# Refining a Three-Helix Minibinder Against a Polyketide Cyclase/Dehydrase

The target was a protein of the polyketide cyclase/dehydrase family from Erysipelotrichales, possibly a single domain of a longer chain. The binder was a minibinder of 66 residues. Structures and outcomes alike were computed, not measured, and whether any of these designs binds in reality is unknown.

Target sequence: MKSSSWRCELPFDSAAVWEVMTDLTQYAWRSDIERIETVDALTFREIYPNGNETVFTITEKKQNSLYAFHMENKRFSGDWTGRLQSLANGGCLLVLDEKIEIHHPVMRLVAGIAWDLKKLQKLYIDDLTKELHRRYDCK

Starting design: QSARDRLLRFILRIVRRFRARMARRARRSSSGHHDTSPYAQIDTMFDVFLEEYGDDDVEELISALA

Predicted complex (target, then binder):
């Protein structure tokens, strides 16, 4: 089991952050995926450039506050949570929690040494931040 | 000589080869994002593993720890 939590403050209100995070039809801002395919109201797939996919099932969706899903892939499973809190300065506190379990026991050990889940969280935050600036700084 | 020592050496060899492959990919890609996706890196680790030892070798290693 790999787990990581990332906390950051974004200079955009929680509604703006929420809109970008939850709009599954506009995913070009994500640098780590090829596309998103919606399966049903609670289920979507992220397709990677190598052709593999992860299936996400939405487990929590509380407007401007909590977005969570379970994920399943042939090689790993996990849980993802994004919590948003409005800040007095008009910004947003974002807390990302992620847990990943690699199914193969030997490869779980390899990943424990070689694979960095916090780097995935940083990539997501960097992509999100760029998209927020693109959408909301252009006046 | 123990099975744990053999497993550790195997794991470290896979880690070294994975890191070398990721470093080579980073040098070749100007954008870098598709080749360095953290989730796709799990697939790369499996590729390195299977190229080195295959599924039969894995079963033997796991069995040696039982």
């Amino acid at each position: 089991m790999k787990s990581s939590s990332w906390r950051c403050e974004l200079p955009f209100d929680s509604a703006a952050v929420w809109e970008v995070m939850t709009d599954l039809t506009q995913y070009a801002w994500r640098s780590d995926i090829e596309r998103i395919e919606t399966v049903d109201a609670l289920t979507f797939r992220e397709i990677y450039p190598n052709g593999n996919e992860t299936v996400f099932t939405i487990t929590e969706k509380k407007q401007n506050s909590l977005y969570a899903f379970h994920m399943e892939n042939k090689r790993f499973s996990g849980d993802w949570t994004g919590r948003l809190q409005s800040l007095a300065n008009g910004g947003c506190l974002l807390v990302l929690d992620e847990k990943i379990e690699i199914h193969h026991p030997v490869m779980r050990l390899v990943a424990g040494i070689a694979w960095d889940l916090k780097k995935l969280q940083k990539l997501y935050i960097d992509d999100l931040t760029k998209e927020l600036h693109r959408r909301y700084d252009c006046k | 000589q123990s099975a744990r020592d053999r497993l550790l050496r195997f794991i470290l060899r896979i880690v070294r080869r994975f890191r070398a492959r990721m470093a080579r990919r980073a040098r070749r890609s100007s954008s870098g994002h598709h080749d360095t996706s953290p989730y796709a890196q799990i697939d790369t680790m499996f590729d390195v593993f299977l190229e080195e030892y295959g599924d039969d070798d894995v079963e033997e290693l796991i069995s040696a720890l039982a």

The starting design sat on the target with three helices. On helix 1, Leu7, Phe10, Ile11, Ile14, Val15 and Phe18 formed a greasy stripe along the target helix that runs from Val106 to Ala114, while Arg19 hydrogen-bonded to the backbone of the target's Ile113. A loop then led to helix 2, which carried most of the remaining interface. There the binder's Tyr39 reached Tyr48, Phe76, Glu98 and Leu120 of the target, Ile42 lay against Phe76, Ile102 and Trp115, and Asp43 formed a salt bridge with Arg75. Phe46 and Phe49 covered His104 and Met107. Helix 3 stood mostly behind the other two.

In each trial, substitutions were made in the current lead, meaning the best-ranked design up to that point, and the result was compared with it.

## Trial 1: I42V/F46Q

Both substitutions fell on helix 2. In the starting design, Ile42 touched the target's Phe76, Ile102 and Trp115, and Phe46 covered Arg75, Ile102, His104 and Met107. The double variant ranked worse, so the starting design remained the current lead. Val42 kept its predecessor's contacts and also met Arg75, but Gln46 kept only Arg75. A likely reason is that the polar glutamine could not replace the greasy surface of phenylalanine, although the pair was not separated.

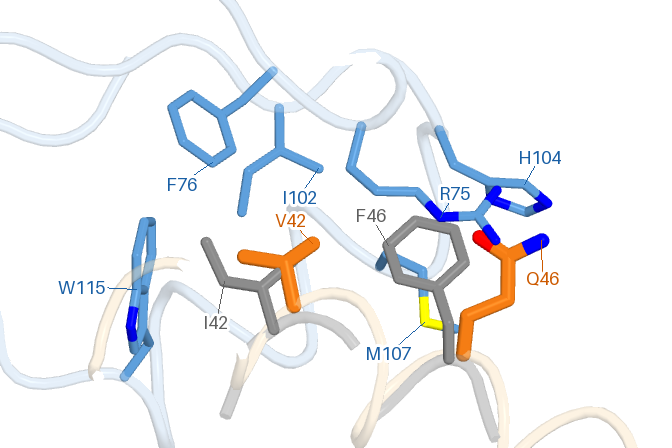
I42V/F46Q, with the old side chains in gray, the new ones in orange and the target's Arg75, Phe76, Ile102, His104, Met107 and Trp115 in blue. These views use one predicted model apiece and draw its polar contacts as dashes; the text counts only contacts that most of the models share.

## Trial 2: H33T/F49I

His33, in the loop before helix 2, had no steady contact with the target. Phe49, near the end of helix 2, rested on the target's His104 and Met107. With both replaced, predicted affinity was much lower, and the starting design stayed in the lead. Thr33 only grazed the target's Ser31. Ile49 still met Met107 but no longer His104, and the neighboring binder residue Phe46 lost Ile102. The smaller, non-aromatic side chain at 49 probably covered less of the target, though the share owed to H33T is unknown.

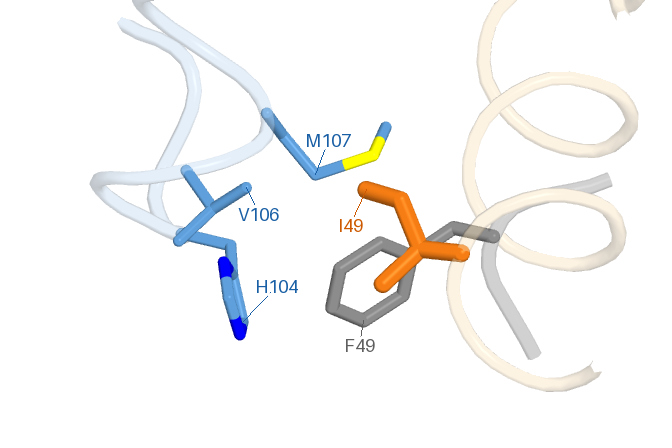
F49I beside the target's His104, Val106 and Met107.

## Trial 3: V15A/A40D

Val15, midway along helix 1, touched the target's Val110, Ile113 and Ala114. Ala40, early in helix 2, made only slight contact with the target's Asn50. The double variant ranked better and became the current lead. Ala15 kept just Ile113, whereas Asp40 now lay against Tyr48 and hydrogen-bonded to Asn50 and Asn52. The binder's Tyr39 also shifted, giving up Tyr48 and Leu120. A charged, polar side chain plausibly suited the polar asparagines better than alanine did, but the trial did not show how much each substitution contributed.

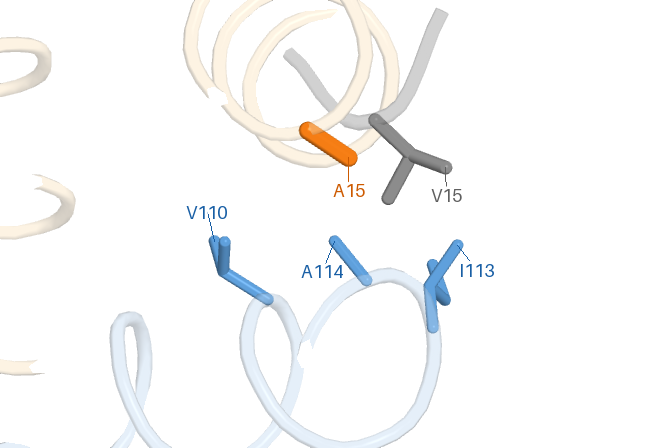
V15A beside the target's Val110, Ile113 and Ala114.

## Trial 4: Y39R/D40T

In the current lead, Tyr39 was deeply engaged: it touched the target's Thr54, Phe56, Met71, Phe76, Glu98 and Ile100, and hydrogen-bonded to Glu98. Its neighbor Asp40 held Tyr48, Asn50 and Asn52. Replacing both was computed to be strongly unfavorable, and the lead did not change. Neither Arg39 nor Thr40 could be placed reliably, so no new contacts can be described. The likeliest explanation is that a long, charged arginine was a poor substitute for an aromatic ring among so many hydrophobic residues.

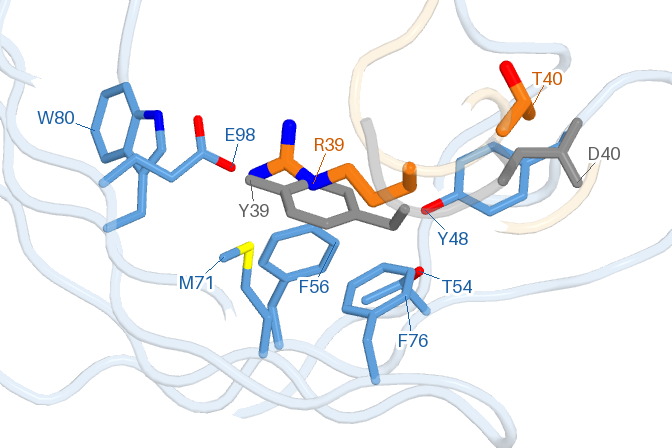
Y39R/D40T near the target's Tyr48, Thr54, Phe56, Met71, Phe76, Trp80 and Glu98.

## Trial 5: F46S/I62T

Phe46 still covered the target's Arg75, Ile102, His104 and Met107, while Ile62 on helix 3 lightly touched His104. The modelled interface deteriorated badly with this pair, and the lead was kept. Ser46 hydrogen-bonded to Arg75 but reached none of the other three residues; Thr62 met Val106. Farther away, the binder's Ser37 lost its hydrogen bond to the target's Tyr48. Serine is small and polar, so it probably left the hydrophobic part of this site uncovered, although I62T may have added to the loss.

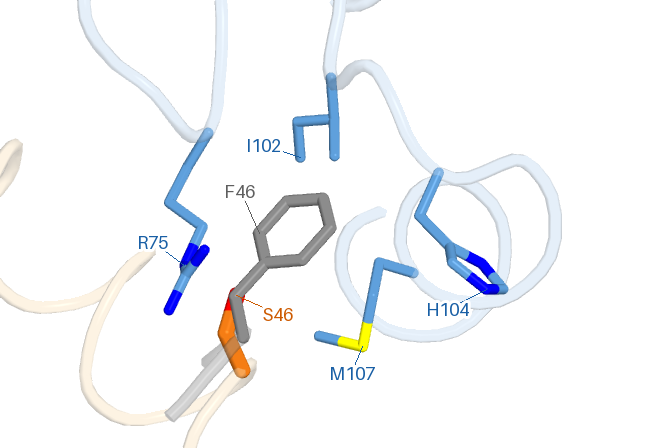
F46S beside the target's Arg75, Ile102, His104 and Met107.

## Trial 6: L7H/I42V

Leu7, near the start of helix 1, had a marginal contact with the target's Val106. Ile42 again touched Phe76, Ile102 and Trp115. The variant ranked far below the current lead and was set aside. His7 had no steady contact, while Val42 kept the old contacts and added Arg75. The binder's loop also loosened, with Thr36 losing Leu123 and Ser37 losing its hydrogen bond to Tyr48. The local contacts do not explain so large a drop, nor do they say which substitution caused it.

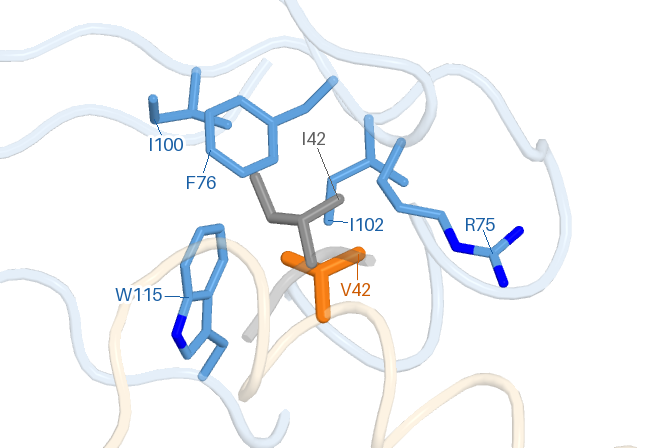
I42V beside the target's Arg75, Phe76, Ile100, Ile102 and Trp115.

## Trial 7: R25K/F46Y

Arg25, toward the end of helix 1, brushed the target's Asn50, and Phe46 held its usual place over Arg75, Ile102, His104 and Met107. Predicted affinity was essentially unchanged, so the lead stayed as it was. Lys25 made the same faint contact as arginine. Tyr46 kept all of phenylalanine's contacts and its side chain hydrogen-bonded to the backbone of the target's Arg75 and His104. Tyrosine probably served here because it retained the aromatic ring, but the added hydrogen bonds brought no computed gain.

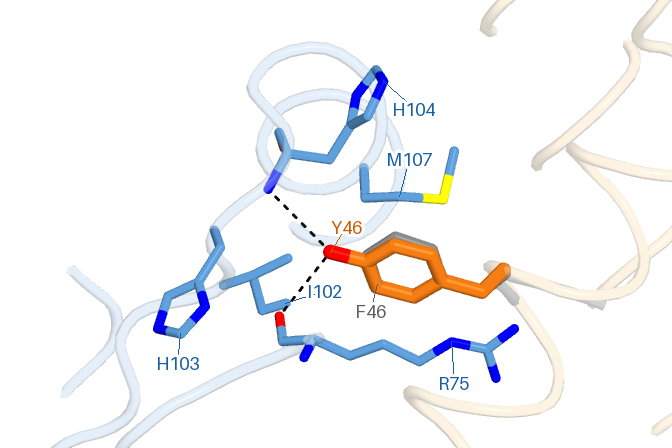
F46Y beside the target's Arg75, Ile102, His103, His104 and Met107.

## Trial 8: D35I/L50T

Asp35, in the binder's loop, had no steady contact, and Leu50, at the end of helix 2, only skimmed the target's Arg75. The double variant ranked level with the current lead, which was retained. Ile35 gained a backbone-to-backbone hydrogen bond with Ser31 and touched Ser31, Asp32 and Leu123. Thr50 lost its slight contact, while the binder's Thr36 and Pro38 gave up Leu123 and Leu117. The losses nearby may have offset the gains at 35.

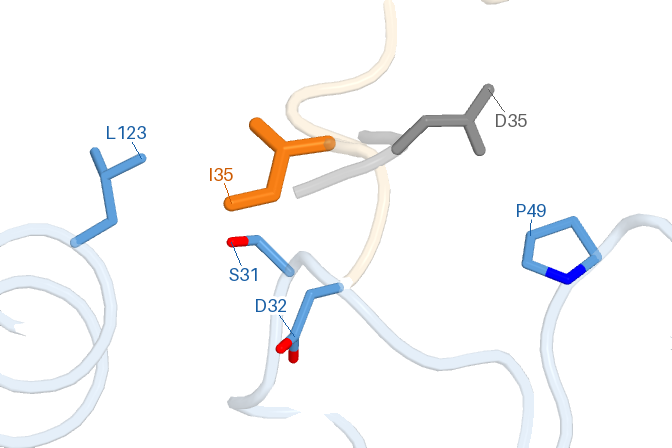
D35I beside the target's Ser31, Asp32, Pro49 and Leu123.

## Trial 9: G32F/T36S

Both positions lay in the loop. Gly32 made a glancing contact with the target's Ser31, and Thr36 rested against Leu123. Swapping them left the ranking much as it was, and the lead stood. Phe32 did no more than glycine had, despite its size. Ser36 left Leu123 and made only faint contact with Asp32 and Leu120. Serine lacks threonine's methyl group, which may account for the lost contact, yet that contact seemed to matter little to the prediction.

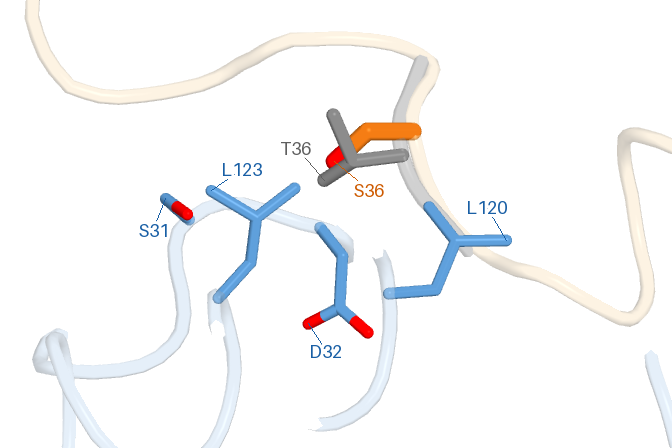
T36S beside the target's Ser31, Asp32, Leu120 and Leu123.

## Trial 10: T36V/D40M

Thr36 touched the target's Leu123. Asp40 lay against Tyr48 and hydrogen-bonded to Asn50 and Asn52. The change to two hydrophobic residues was computed to be highly unfavorable, and the current lead survived. Val36 had no steady contact. Met40 touched Tyr48, Pro49 and Asn50 but formed no hydrogen bonds, and the binder's Ser37 lost its own with Tyr48. Greasy methionine probably matched the asparagines less well than aspartate, though T36V may share the blame.

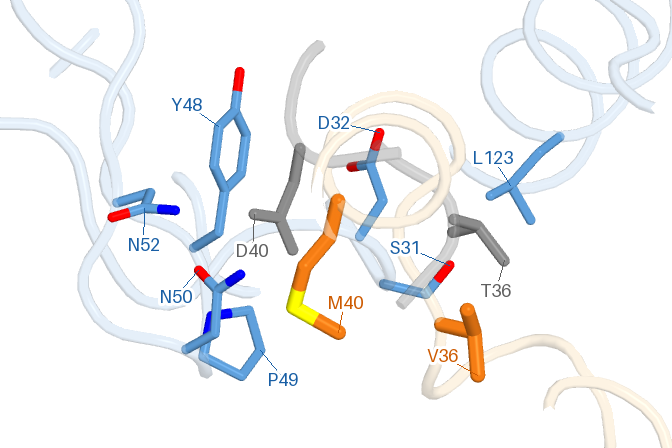
T36V/D40M near the target's Ser31, Asp32, Tyr48, Pro49, Asn50, Asn52 and Leu123.

## Trial 11: H33K/T36N

In the current lead, the side chain of His33 hydrogen-bonded to the backbone of the target's Ile33, and Thr36 touched Leu123. This pair ranked roughly even with the lead, which was not replaced. Lys33 hydrogen-bonded to the backbone of Ala28, Arg30 and Ile33 and lay against Ser31. Asn36 kept Leu123 and added Asp32. The richer contacts did not translate into a better prediction, and the contacts themselves do not say why.

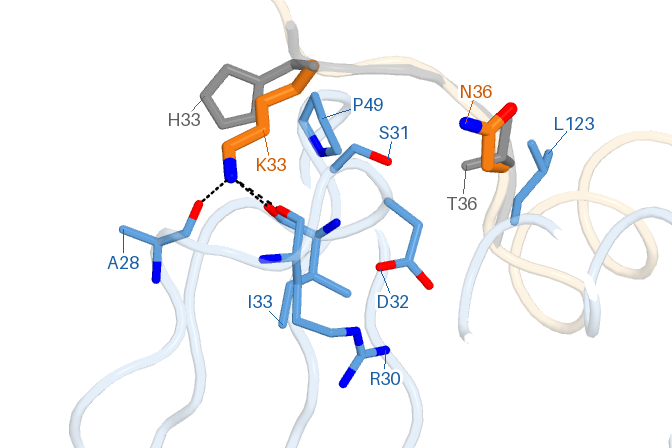
H33K/T36N near the target's Ala28, Arg30, Ser31, Asp32, Ile33, Pro49 and Leu123.

## Trial 12: R19Y/T36N

Arg19, toward the middle of helix 1, lay against the target's Ala114, and Thr36 again touched Leu123. The variant ranked worse, leaving the lead in place. The side chain of Tyr19 hydrogen-bonded to the backbone of Ala114 while still touching that residue. Asn36 now only grazed Asp32, and the binder's Ser37 lost its hydrogen bond to Tyr48. Since T36N had been harmless beside H33K, suspicion falls on the bulky ring at 19, but this remains an inference.

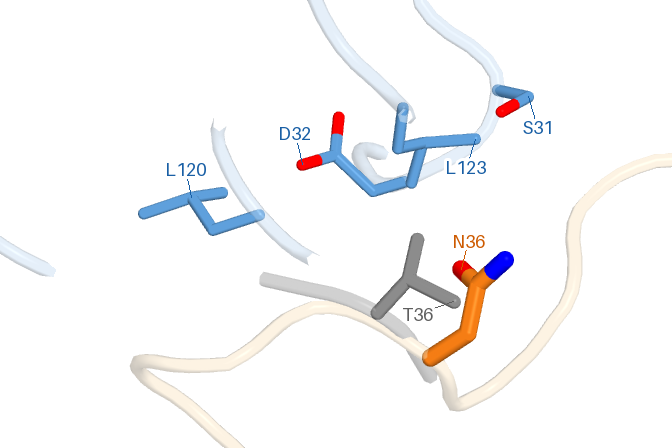
T36N beside the target's Ser31, Asp32, Leu120 and Leu123.

## Trial 13: D40N/F46W

Asp40 held Tyr48, Asn50 and Asn52, and Phe46 covered Arg75, Ile102, His104 and Met107. The modelled interface neither gained nor lost appreciably, and the lead was unchanged. Asn40 reproduced every contact of aspartate, including both hydrogen-bonding partners. Trp46 kept all but Ile102, while the binder's Asp47 lost a salt bridge with Arg75. The result suggests that polarity at 40 counted for more than negative charge.

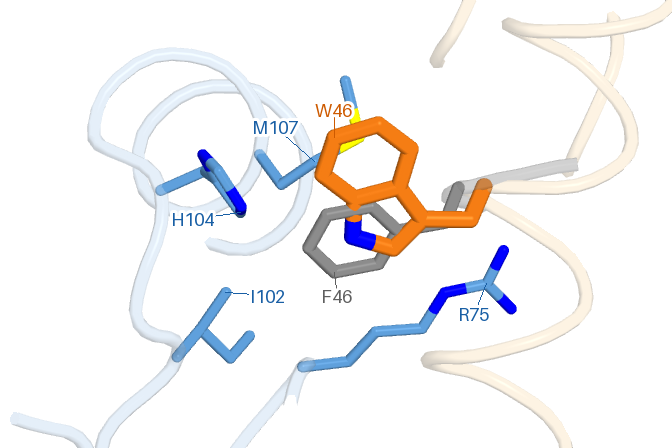
F46W beside the target's Arg75, Ile102, His104 and Met107.

## Trial 14: I14V/H34R

Ile14, on helix 1, touched the target's Val110. His34, in the loop, shared a backbone-to-backbone hydrogen bond with Ser31. Together the substitutions ranked better, and the variant became the current lead. Val14 still touched Val110, and Arg34 kept the same backbone bond. Elsewhere the binder's Ile11 gained Val106, while Met45 lost Val110. These small shifts do not account for the improvement, and neither substitution can be given the credit alone.

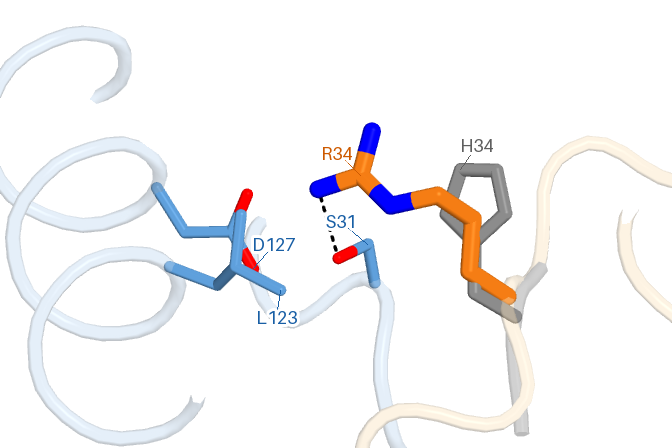
H34R beside the target's Ser31, Leu123 and Asp127.

## Trial 15: R19Q/L65T

Arg19 lay against the target's Ala114, and Leu65, near the end of helix 3, had slight contact with Val106. Predicted affinity barely moved, and the lead remained. Gln19 kept the contact with Ala114, while Thr65 had no steady contact. Position 19 apparently did not need arginine's positive charge, and the faint touch at 65 was dispensable.

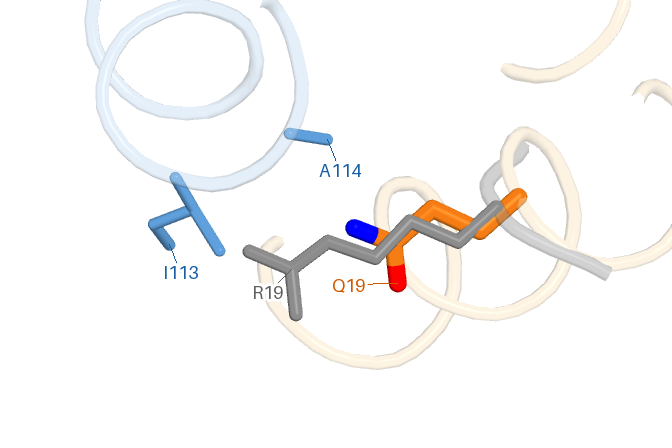
R19Q beside the target's Ile113 and Ala114.

## Trial 16: D35R/L65T

Asp35 made no steady contact, and Leu65 again brushed Val106. This variant was predicted to be on a par with the current lead and did not displace it. Arg35 formed a backbone-to-backbone hydrogen bond with the target's Ser31 and touched Leu123. In exchange, the binder's Arg34 lost its own bond with Ser31, and Thr36 lost Leu123. Thr65 made no steady contact. The loop seems to have traded one set of contacts for a similar one.

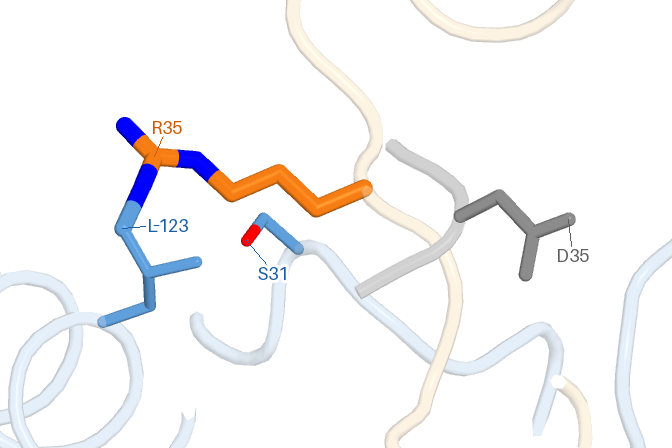
D35R beside the target's Ser31 and Leu123.

## Trial 17: Y39A/F46Q

Tyr39 touched the target's Thr54, Phe56, Met71, Phe76, Glu98 and Ile100, with a hydrogen bond to Glu98; Phe46 covered Arg75, Ile102, His104 and Met107. Losing both aromatic residues was computed to be unfavorable, and the lead held. Ala39 reached only Tyr48 and Phe76. Gln46 hydrogen-bonded to Arg75 and touched Met107, but missed Ile102 and His104. The loss of large aromatic surfaces is the probable cause, with the two contributions unseparated.

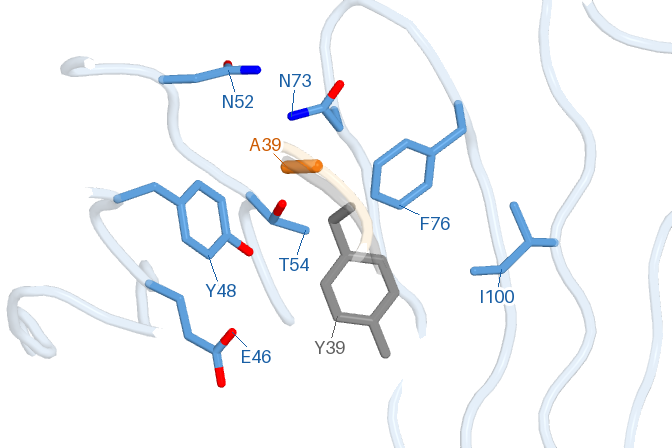
Y39A near the target's Glu46, Tyr48, Asn52, Thr54, Asn73, Phe76 and Ile100.

## Trial 18: A15L/R34E

Ala15 touched the target's Ile113, and Arg34 shared its backbone bond with Ser31. Predicted affinity fell sharply, and the current lead was retained. Leu15 touched Val110, Ile113 and Ala114, yet this broader contact did not rescue the design. Glu34 had no steady contact, and the binder's Arg19 lost Ala114. Leucine may have been too bulky for this place on helix 1, but the charge reversal at 34 could equally have contributed.

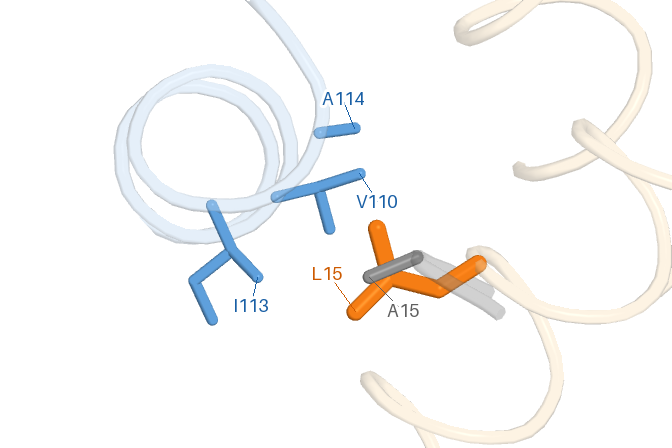
A15L beside the target's Val110, Ile113 and Ala114.

## Trial 19: D35R/I42V

Asp35 had no steady contact, and Ile42 touched the target's Phe76, Ile102 and Trp115. The double variant ranked worse and was not carried forward. Arg35 bonded to Ser31 through the backbone and touched Leu123, but came close to the target's Lys130, which has the same charge. Val42 kept isoleucine's contacts and added Arg75. Because D35R had been neutral beside L65T, the shorter side chain at 42 is the likelier culprit, though not a proven one.

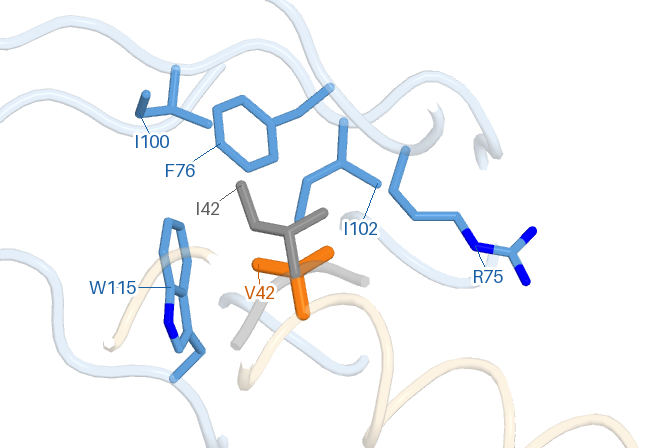
I42V beside the target's Arg75, Phe76, Ile100, Ile102 and Trp115.

## The final design

The best-ranked design was the variant from Trial 14, which differs from the starting design by I14V/V15A/H34R/A40D and ranked better than it.

Final design: QSARDRLLRFILRVARRFRARMARRARRSSSGHRDTSPYDQIDTMFDVFLEEYGDDDVEELISALA

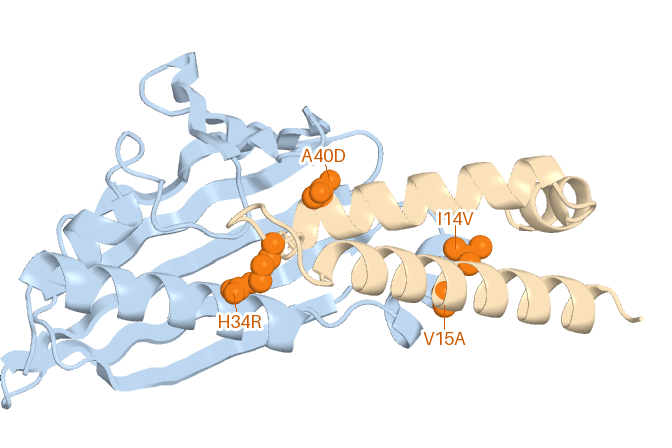
The whole final complex, with the target in pale blue, the binder in pale orange and the side chains that differ from the start as orange spheres.

## What this target wants from a binder

The predictions favor a helix 2 that carries the core of the interface. Position 39 should be a tyrosine, set among the target's Thr54, Phe56, Met71, Phe76 and Ile100 and bonded to Glu98; arginine and alanine both accompanied losses. Position 46 needs an aromatic ring over Arg75, His104 and Met107. Phenylalanine, tyrosine and tryptophan ranked alike, while glutamine and serine appeared only in poorer designs. Isoleucine is the safer choice at 42, since valine was present in a lower-ranked design every time, and phenylalanine looks preferable to isoleucine at 49. Each of these losses came with a second substitution, so their exact sizes are uncertain.

Position 40 favors a polar side chain that can hydrogen-bond to the target's Asn50 and Asn52. Aspartate and asparagine both served; threonine and methionine came with large losses, though never alone.

On helix 1, a small residue at 15 seems to suit the target's Ile113, and extra bulk there is best avoided. Valine at 14 and arginine at 34 arrived together in a better design, so their separate value is open. Glutamine was tolerated at 19, where tyrosine is suspect.

The loop and helix 3 are more forgiving. Positions 35 and 65 accepted changes with little predicted effect, as did 36 when it became serine, or asparagine beside H33K. Across the trials, adding contacts did not reliably improve the ranking. What the predictions reward is keeping the aromatic and hydrophobic core of helix 2 intact and placing polarity opposite the asparagines.